# Shaping an antibody Fv against ribosomal protein uL29

The target is uL29, a protein of the large subunit of the bacterial ribosome.

Target sequence: MTVFLELMKKSATDLRAEYHALAREEMNLRFQHAAKQLKNTSSLRHVKRKKARVKTALCVILDKKG

The site combines the target's N-terminus, from Met1 to Met8, with a helical stretch from Arg45 to Val60 and the tail beyond it. The binder is an antibody Fv with a heavy chain (HC) and a light chain (LC).

Starting design: VH: QVQLVQSGAEVKKPGASVKVSCKASGYTFKYYSLHWVRQAPGQGLEWMGETLLAIGETTYNEKFKGKATMTRDTSTSTAYMELSSLRSEDTAVYYCTITSLPREGEEYWGQGTLVTVSS VL: DIVMTQTPLSLSVTPGQPASISCRSSQSLVDSDGNTLLEWYLQKPGQSPKLLIYKVSNRASGVPDRFSGSGSGTDFTLKISRVEAEDVGVYYCFQDDDDDLTFGQGTKLEIK

Structure prediction before any mutation:
Amino acid sequence: MTVFLELMKKSATDLRAEYHALAREEMNLRFQHAAKQLKNTSSLRHVKRKKARVKTALCVILDKKG
Amino acid sequence: QVQLVQSGAEVKKPGASVKVSCKASGYTFKYYSLHWVRQAPGQGLEWMGETLLAIGETTYNEKFKGKATMTRDTSTSTAYMELSSLRSEDTAVYYCTITSLPREGEEYWGQGTLVTVSS
Amino acid sequence: DIVMTQTPLSLSVTPGQPASISCRSSQSLVDSDGNTLLEWYLQKPGQSPKLLIYKVSNRASGVPDRFSGSGSGTDFTLKISRVEAEDVGVYYCFQDDDDDLTFGQGTKLEIK
Repeated sequence: MTVFLELMKKSATDLRAEYHALAREEMNLRFQHAAKQLKNTSSLRHVKRKKARVKTALCVILDKKG
Repeated sequence: QVQLVQSGAEVKKPGASVKVSCKASGYTFKYYSLHWVRQAPGQGLEWMGETLLAIGETTYNEKFKGKATMTRDTSTSTAYMELSSLRSEDTAVYYCTITSLPREGEEYWGQGTLVTVSS
Repeated sequence: DIVMTQTPLSLSVTPGQPASISCRSSQSLVDSDGNTLLEWYLQKPGQSPKLLIYKVSNRASGVPDRFSGSGSGTDFTLKISRVEAEDVGVYYCFQDDDDDLTFGQGTKLEIK
């Protein structure tokens, strides 16, 4: 179960960029869902999970730095 | 050394609840994600969910939403999984597992907790 | 919603002979970063599962070099160059892509 370990290899800068990209994607999917235009509702669940993992990796990296 | 020590075997009647614990030692607990995996007797492995220990957020396998509740207590370095409304098909060994940071290719597994649901 | 299909489901091998286990995913396991988070686990009798291979081909800590993984996309293989008595158990492939992390059905390896 190694996806979290792969995230920990990324720099804080890269993880912040990924977090913001996922946050934008989540917002777009929420809009589509509210307008009843979202074909695959699992897409929103997937983006939420990825965003949470990236946020956690950021928290861990920043906590270790101090 | 890293260890995950789980609570002991449980025998429960249908309709009851059970709470399995998984205590970590040898690491800073909050730096990991923790997974729960089950194995019914004679069956394969089945992923149940992941708790991000730093923030306490859990992703459930859809099959176990409403059945399982996964939590953690960072002050005691312990993760918990509660199973509600137990049925005989919930009889299984339940494992916790984490990946060690930063050592790639290391995973630590608890010894497993047998939950038996019978009349 | 990725299905992982292993073949064979059971394998009986003479000690010293090679073994090969196949795992096929219902869709590509290559993520947007170019990683393929395909893993192999061994569960020996009476033990917790242990990681053997991660990211298709990397051996986990303490895993002998007679174990190797290969594959890409949807088709993956675990090979044991020379089976030993200690290799008995059930082998699982596993994917960590998106929200429904899934194991294959398992392949039971036995000694003849």

Numbering is sequential along each chain. Binder residues are marked HC or LC, and unmarked residues belong to the target. All structures and binding outcomes here are computed, not measured. Each step modifies the baseline, the best design so far.

## 1. HC Glu57Phe and HC Thr97Asn

Together, these substitutions are predicted to make the Fv bind better. HC Glu57, in CDR-H2, only grazes Ala52, whereas phenylalanine lies against both Ala52 and Arg49. HC residue 97 contacts Met1 before and after. The ring plausibly adds nonpolar packing, but neither substitution is tested alone. Both enter the baseline.

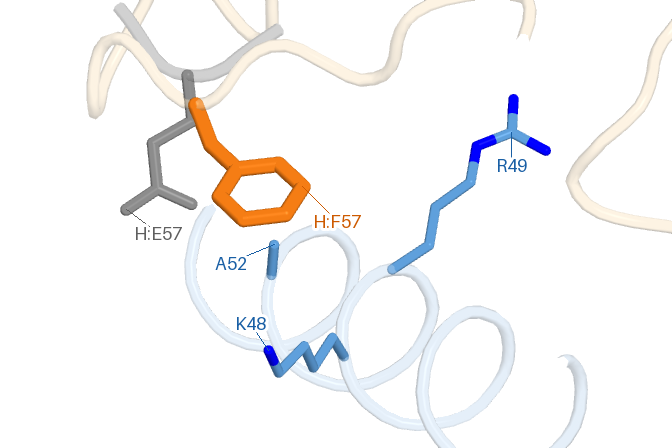
HC Glu57Phe beside Lys48, Arg49 and Ala52, with the old side chain gray, the new one orange and target residues blue. Dashes in these pictures mark polar contacts in a single prediction; the text counts only contacts that most of the models share.

## 2. LC Asp31Trp

The modelled interface with LC Asp31Trp is far worse than the baseline's. The CDR-L1 aspartate just brushes Val3, and the tryptophan variant cannot be placed reliably on the target. Bulk or lost charge may matter, but no contacts are available to decide. The aspartate stays.

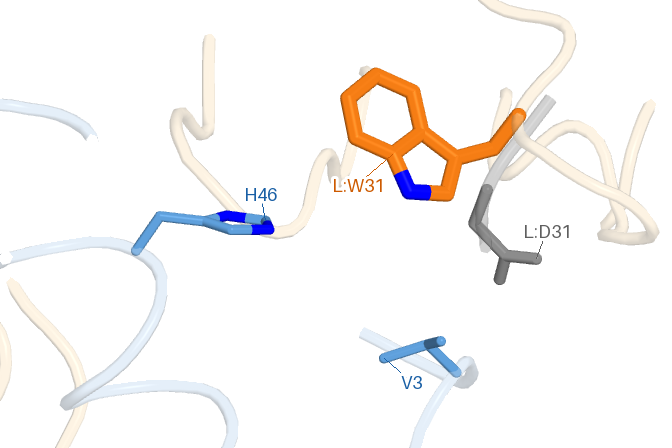
LC Asp31Trp near Val3 and His46.

## 3. HC Ser33Ala

The predicted affinity with HC Ser33Ala roughly equals the baseline's. Alanine turns a marginal CDR-H1 contact with Phe4 into packing, while hydrogen bonds around His46 rearrange. Either small side chain seems acceptable, and serine is retained.

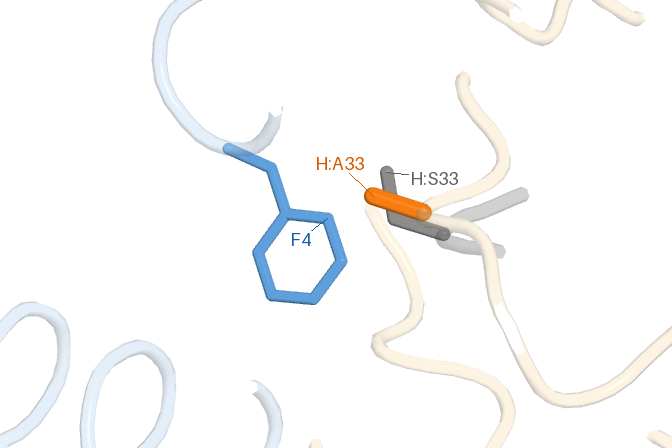
HC Ser33Ala next to Phe4.

## 4. HC His35Ile and HC Asn97Ile

With these two isoleucines, predicted affinity falls sharply. Both original residues sit against Met1, and the variant has no dependable bound arrangement. Two branched, nonpolar side chains may distort the pocket around the target's N-terminus, though their effects cannot be separated. Neither is kept.

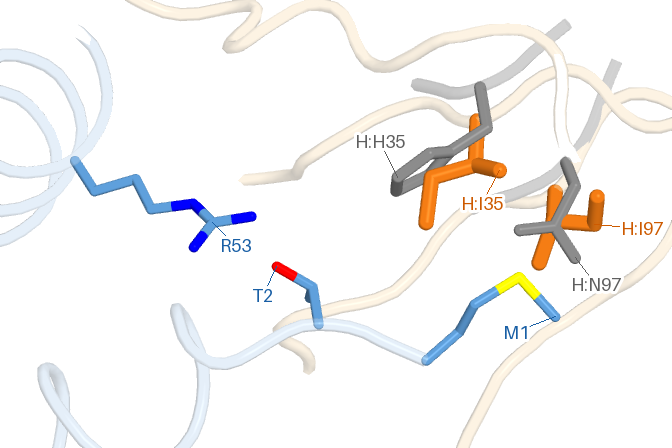
HC His35Ile and HC Asn97Ile with Met1, Thr2 and Arg53.

## 5. HC His35Leu

HC His35Leu alone is predicted to make binding far worse. Leucine gives up the histidine's contact with Met1 and scarcely reaches Thr2. HC Asn97 also leaves Met1, and LC Glu39 and LC Tyr41 lose hydrogen bonds to the target's N-terminal backbone. Histidine's flat, polar ring apparently helps organize this pocket, and it remains.

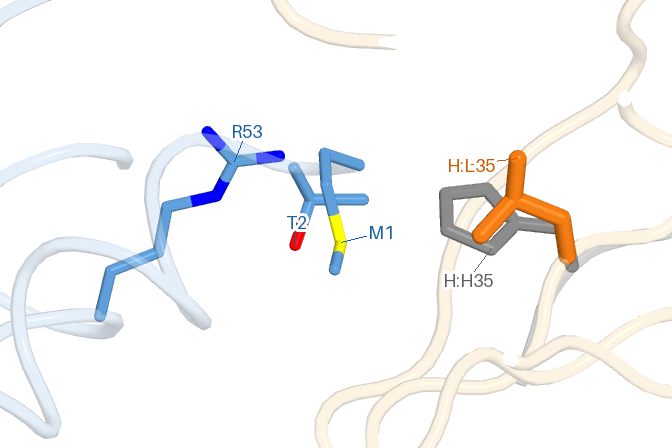
HC His35Leu with Met1, Thr2 and Arg53.

## 6. HC Ser33Phe and HC His35Val

This pair yields a modelled interface worse than the baseline's. The new phenylalanine reaches Phe4, Arg53 and Thr56, and valine still touches Met1. However, HC Asn97 loses Met1 and HC Phe57 loses Arg49. Extra packing in one place may displace it elsewhere, and the pair is dropped.

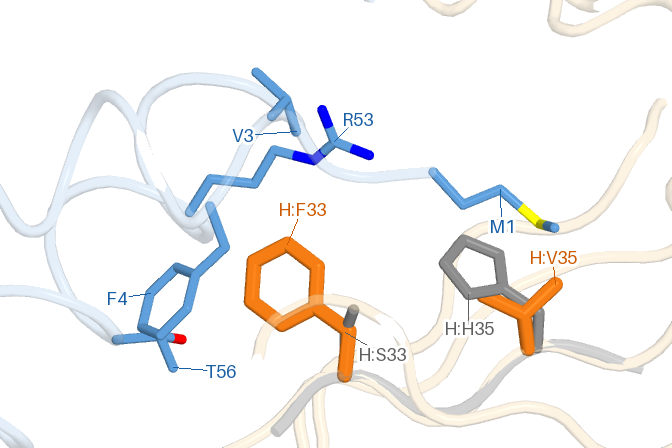
HC Ser33Phe and HC His35Val among Met1, Val3, Phe4, Arg53 and Thr56.

## 7. HC Tyr31Arg and HC Phe57Lys

The affinity expected from this pair trails the baseline's by a wide margin. HC Tyr31 lies along Val60, Asp63 and Lys64 and hydrogen-bonds to Asp63, while arginine keeps only Val60. Lysine at HC 57 holds Ala52 but loses Arg49, whose charge may repel it. Both aromatic residues stay.

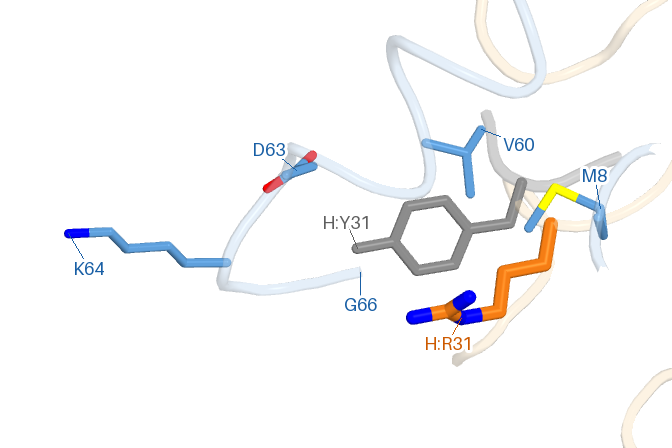
HC Tyr31Arg with Met8, Val60, Asp63, Lys64 and Gly66.

## 8. HC Pro102Arg

With HC Pro102Arg, predicted affinity improves greatly. The CDR-H3 proline has no consistent target contact, whereas arginine rests against Val60. Elsewhere, HC Phe57 gains Lys48 and LC Asp99 forms a salt bridge with Arg49, although some other contacts go. Removing proline may let the loop settle differently, but the contacts do not fully explain so large a gain. Arginine joins the baseline.

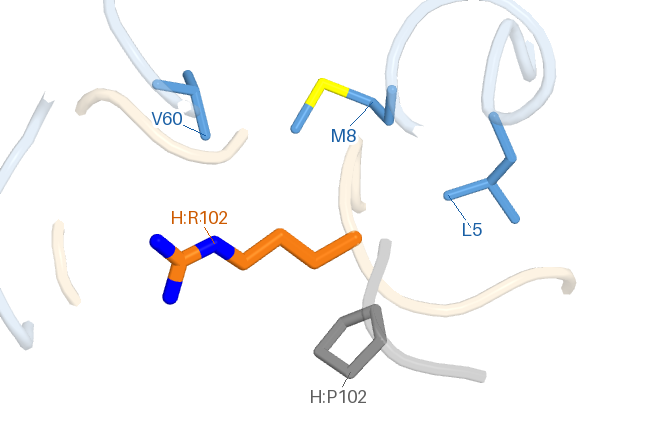
HC Pro102Arg near Leu5, Met8 and Val60.

## 9. HC Phe57Met

HC Phe57Met is predicted to make the Fv bind far worse. Methionine keeps Lys48 and Ala52 but misses Arg49, and the salt bridge from LC Asp99 to Arg49 disappears too. This isolated substitution suggests that hydrophobicity is not enough: a flat ring may be needed to support the arginine. Phenylalanine stays.

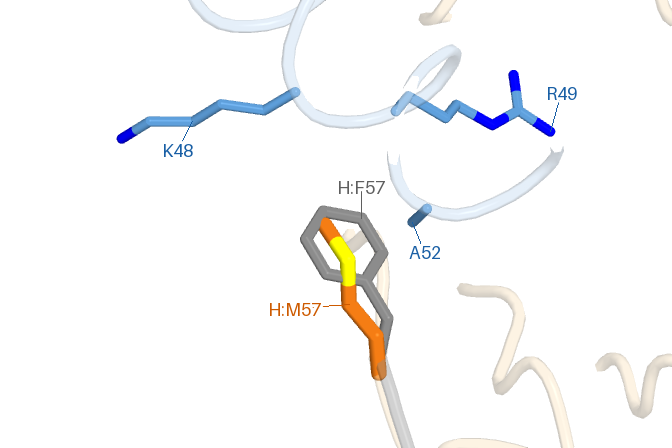
HC Phe57Met beside Lys48, Arg49 and Ala52.

## 10. HC Leu101Val and LC Asp99Ser

The modelled interface for this pair is better than the baseline's. In CDR-H3, leucine contacts only Phe4, while the shorter valine fits among Phe4, Met8 and Val60. In CDR-L3, serine trades the aspartate's salt bridge with Arg49 for a hydrogen bond and keeps the bonds to Arg45 and His46. HC His35 also gains a hydrogen bond to the Met1 backbone. Smaller side chains may allow a closer fit, and both are carried forward with shared credit.

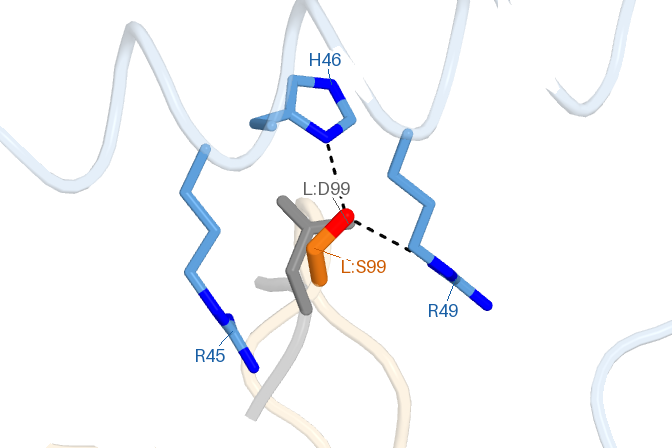
LC Asp99Ser with Arg45, His46 and Arg49.

## 11. HC Phe57Val and LC Glu39Ser

The predicted affinity of this pair trails the baseline's. Valine reaches Ala52 but neither Lys48 nor Arg49. LC Glu39 lies against Met1 and hydrogen-bonds to the Thr2 backbone, whereas serine makes no lasting contact. Both replacements seem too short, and neither is adopted.

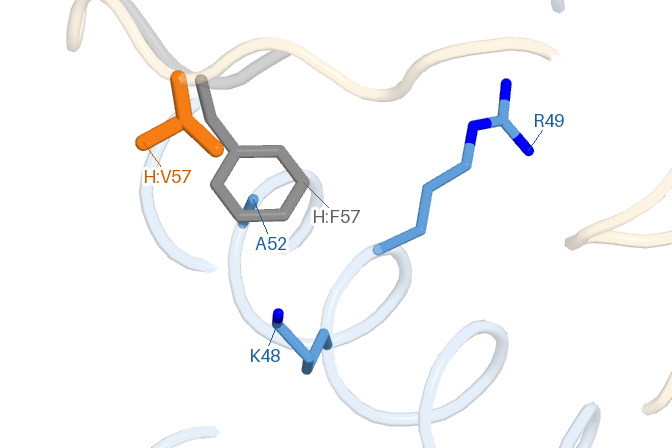
HC Phe57Val beside Lys48, Arg49 and Ala52.

## 12. HC Phe57Asp and LC Asp33Asn

With these substitutions, predicted affinity worsens greatly. Aspartate at HC 57 touches only Ala52 and forms no salt bridge with the nearby basic residues. Neutralizing LC Asp33 exchanges its salt bridge to Lys50 for contact with Glu6. Either loss could contribute, and the baseline stands.

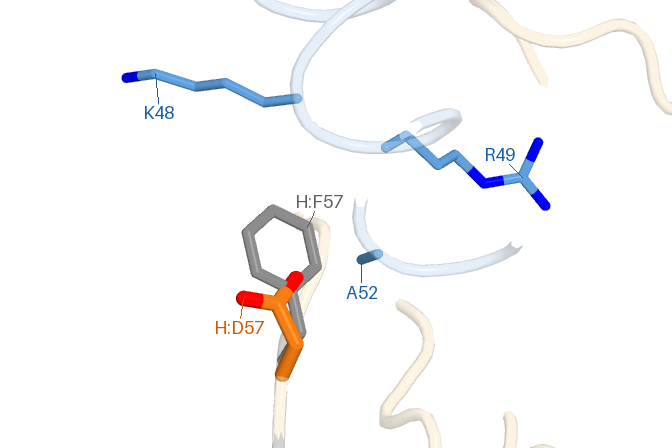
HC Phe57Asp beside Lys48, Arg49 and Ala52.

## 13. HC Ile55His and HC Glu104Tyr

These substitutions are predicted to make binding far worse. Histidine keeps the isoleucine's contacts with Ala52 and Lys55 and adds hydrogen bonds to Thr56 and the Ala52 backbone. Tyrosine, like the glutamate, touches Val3 and Leu5. Nothing local explains the decline, although bonds from HC His35 to Met1 and from LC Asp33 to Lys50 are lost. Both substitutions are discarded.

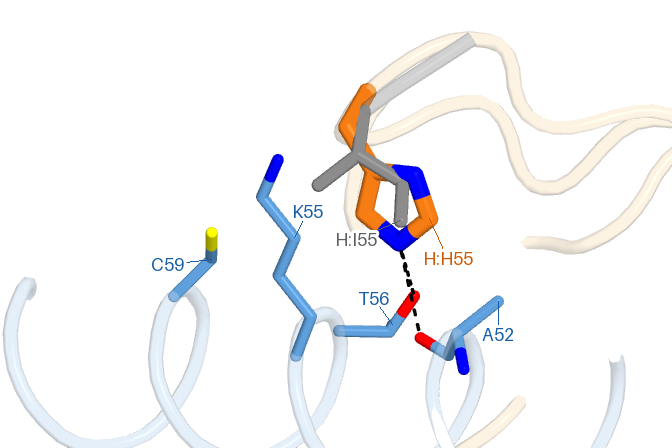
HC Ile55His with Ala52, Lys55, Thr56 and Cys59.

## 14. HC Tyr31Leu and LC Asp98Asn

The modelled interface here is far worse than the baseline's. Leucine keeps Val60 but loses the tyrosine's contacts with Asp63 and Gly66, and the neighboring HC Lys30 loses its salt bridge to Asp63. Asparagine at LC 98 gives up hydrogen bonds to His46 and makes one to Arg53. A weaker hold on the target's tail is one plausible cause, and the pair is set aside.

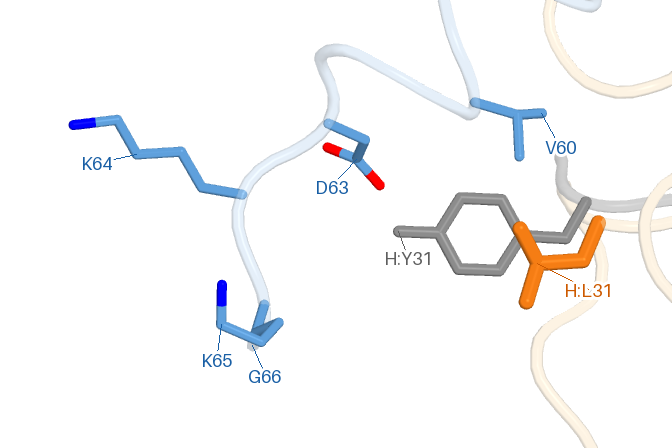
HC Tyr31Leu along Val60, Asp63, Lys64, Lys65 and Gly66.

## 15. HC Leu52Arg and LC Ser99Glu

The expected affinity of this pair falls far below the baseline's. Arginine at HC 52 loses the leucine's contact with Phe4 and brings positive charge close to Arg49 and Arg53, probably causing repulsion. Glutamate at LC 99 reaches Ser42 but lets go of Arg49, as does HC Phe57. Neither substitution is retained.

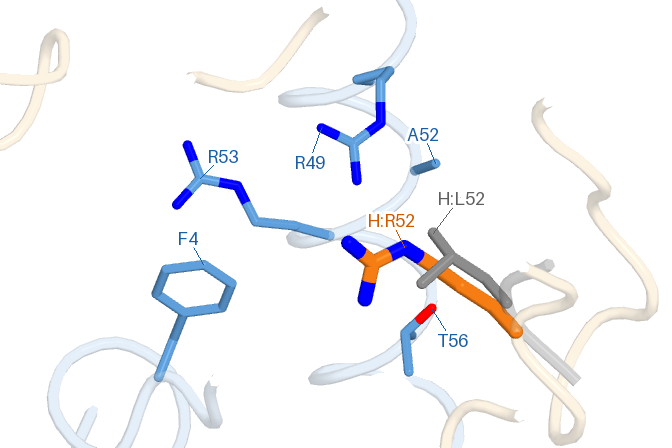
HC Leu52Arg among Phe4, Arg49, Ala52, Arg53 and Thr56.

## 16. LC Ser32Glu

With LC Ser32Glu, predicted affinity is about unchanged. The CDR-L1 serine only skims His46, while glutamate hydrogen-bonds to it and forms a salt bridge with Lys50. Lost hydrogen bonds from HC His35 to Met1 and from LC Asp98 to His46 may offset these gains. Serine stays.

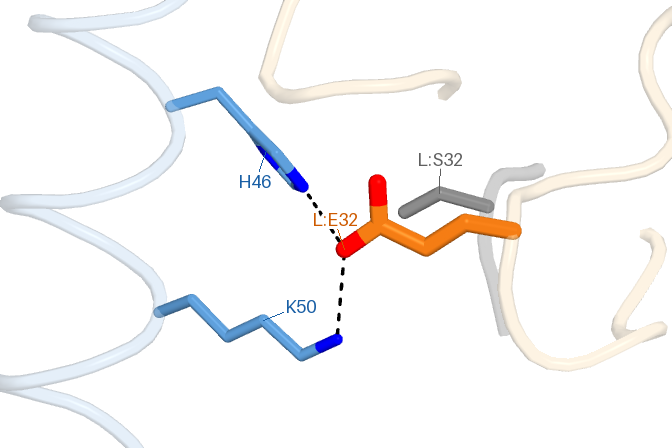
LC Ser32Glu with His46 and Lys50.

## What the target wants

The best design is the baseline from step 10, carrying HC Glu57Phe, HC Thr97Asn, HC Leu101Val, HC Pro102Arg and LC Asp99Ser. It is predicted to bind far better than the starting design, and its interface is modelled with confidence.

Final design: VH: QVQLVQSGAEVKKPGASVKVSCKASGYTFKYYSLHWVRQAPGQGLEWMGETLLAIGFTTYNEKFKGKATMTRDTSTSTAYMELSSLRSEDTAVYYCNITSVRREGEEYWGQGTLVTVSS VL: DIVMTQTPLSLSVTPGQPASISCRSSQSLVDSDGNTLLEWYLQKPGQSPKLLIYKVSNRASGVPDRFSGSGSGTDFTLKISRVEAEDVGVYYCFQDDDSDLTFGQGTKLEIK

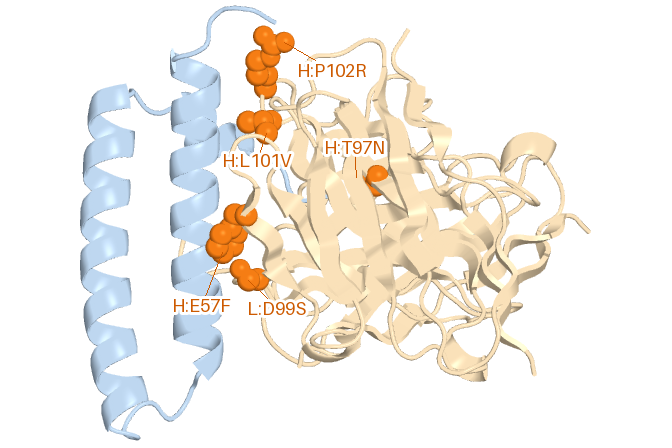
The final complex, with the target pale blue, the binder pale orange and side chains that differ from the start as orange spheres.

At the target's N-terminus, the predictions favor a pocket that encloses Met1 and offers the backbone polar partners, including HC His35, LC Glu39 and LC Tyr41. Every design with an aliphatic residue at HC 35 fares worse.

On the basic helix, they favor phenylalanine at HC 57 across Lys48, Arg49 and Ala52, with nonpolar HC Leu52 and HC Ile55 alongside. HC Glu50, HC Glu62, LC Asp33 and LC Asp96 supply salt bridges, while LC Asp98 and the small LC Ser99 supply hydrogen bonds.

Around Val60, they favor compact HC Val101, arginine over proline at HC 102, and HC Tyr31, whose ring and hydroxyl can both pack and bond with Asp63.

The predictions argue against losing the rings at HC 31 and HC 57, putting tryptophan at LC 31, or placing positive charge beside Arg49 and Arg53. Several of these preferences rest on paired substitutions and remain tentative.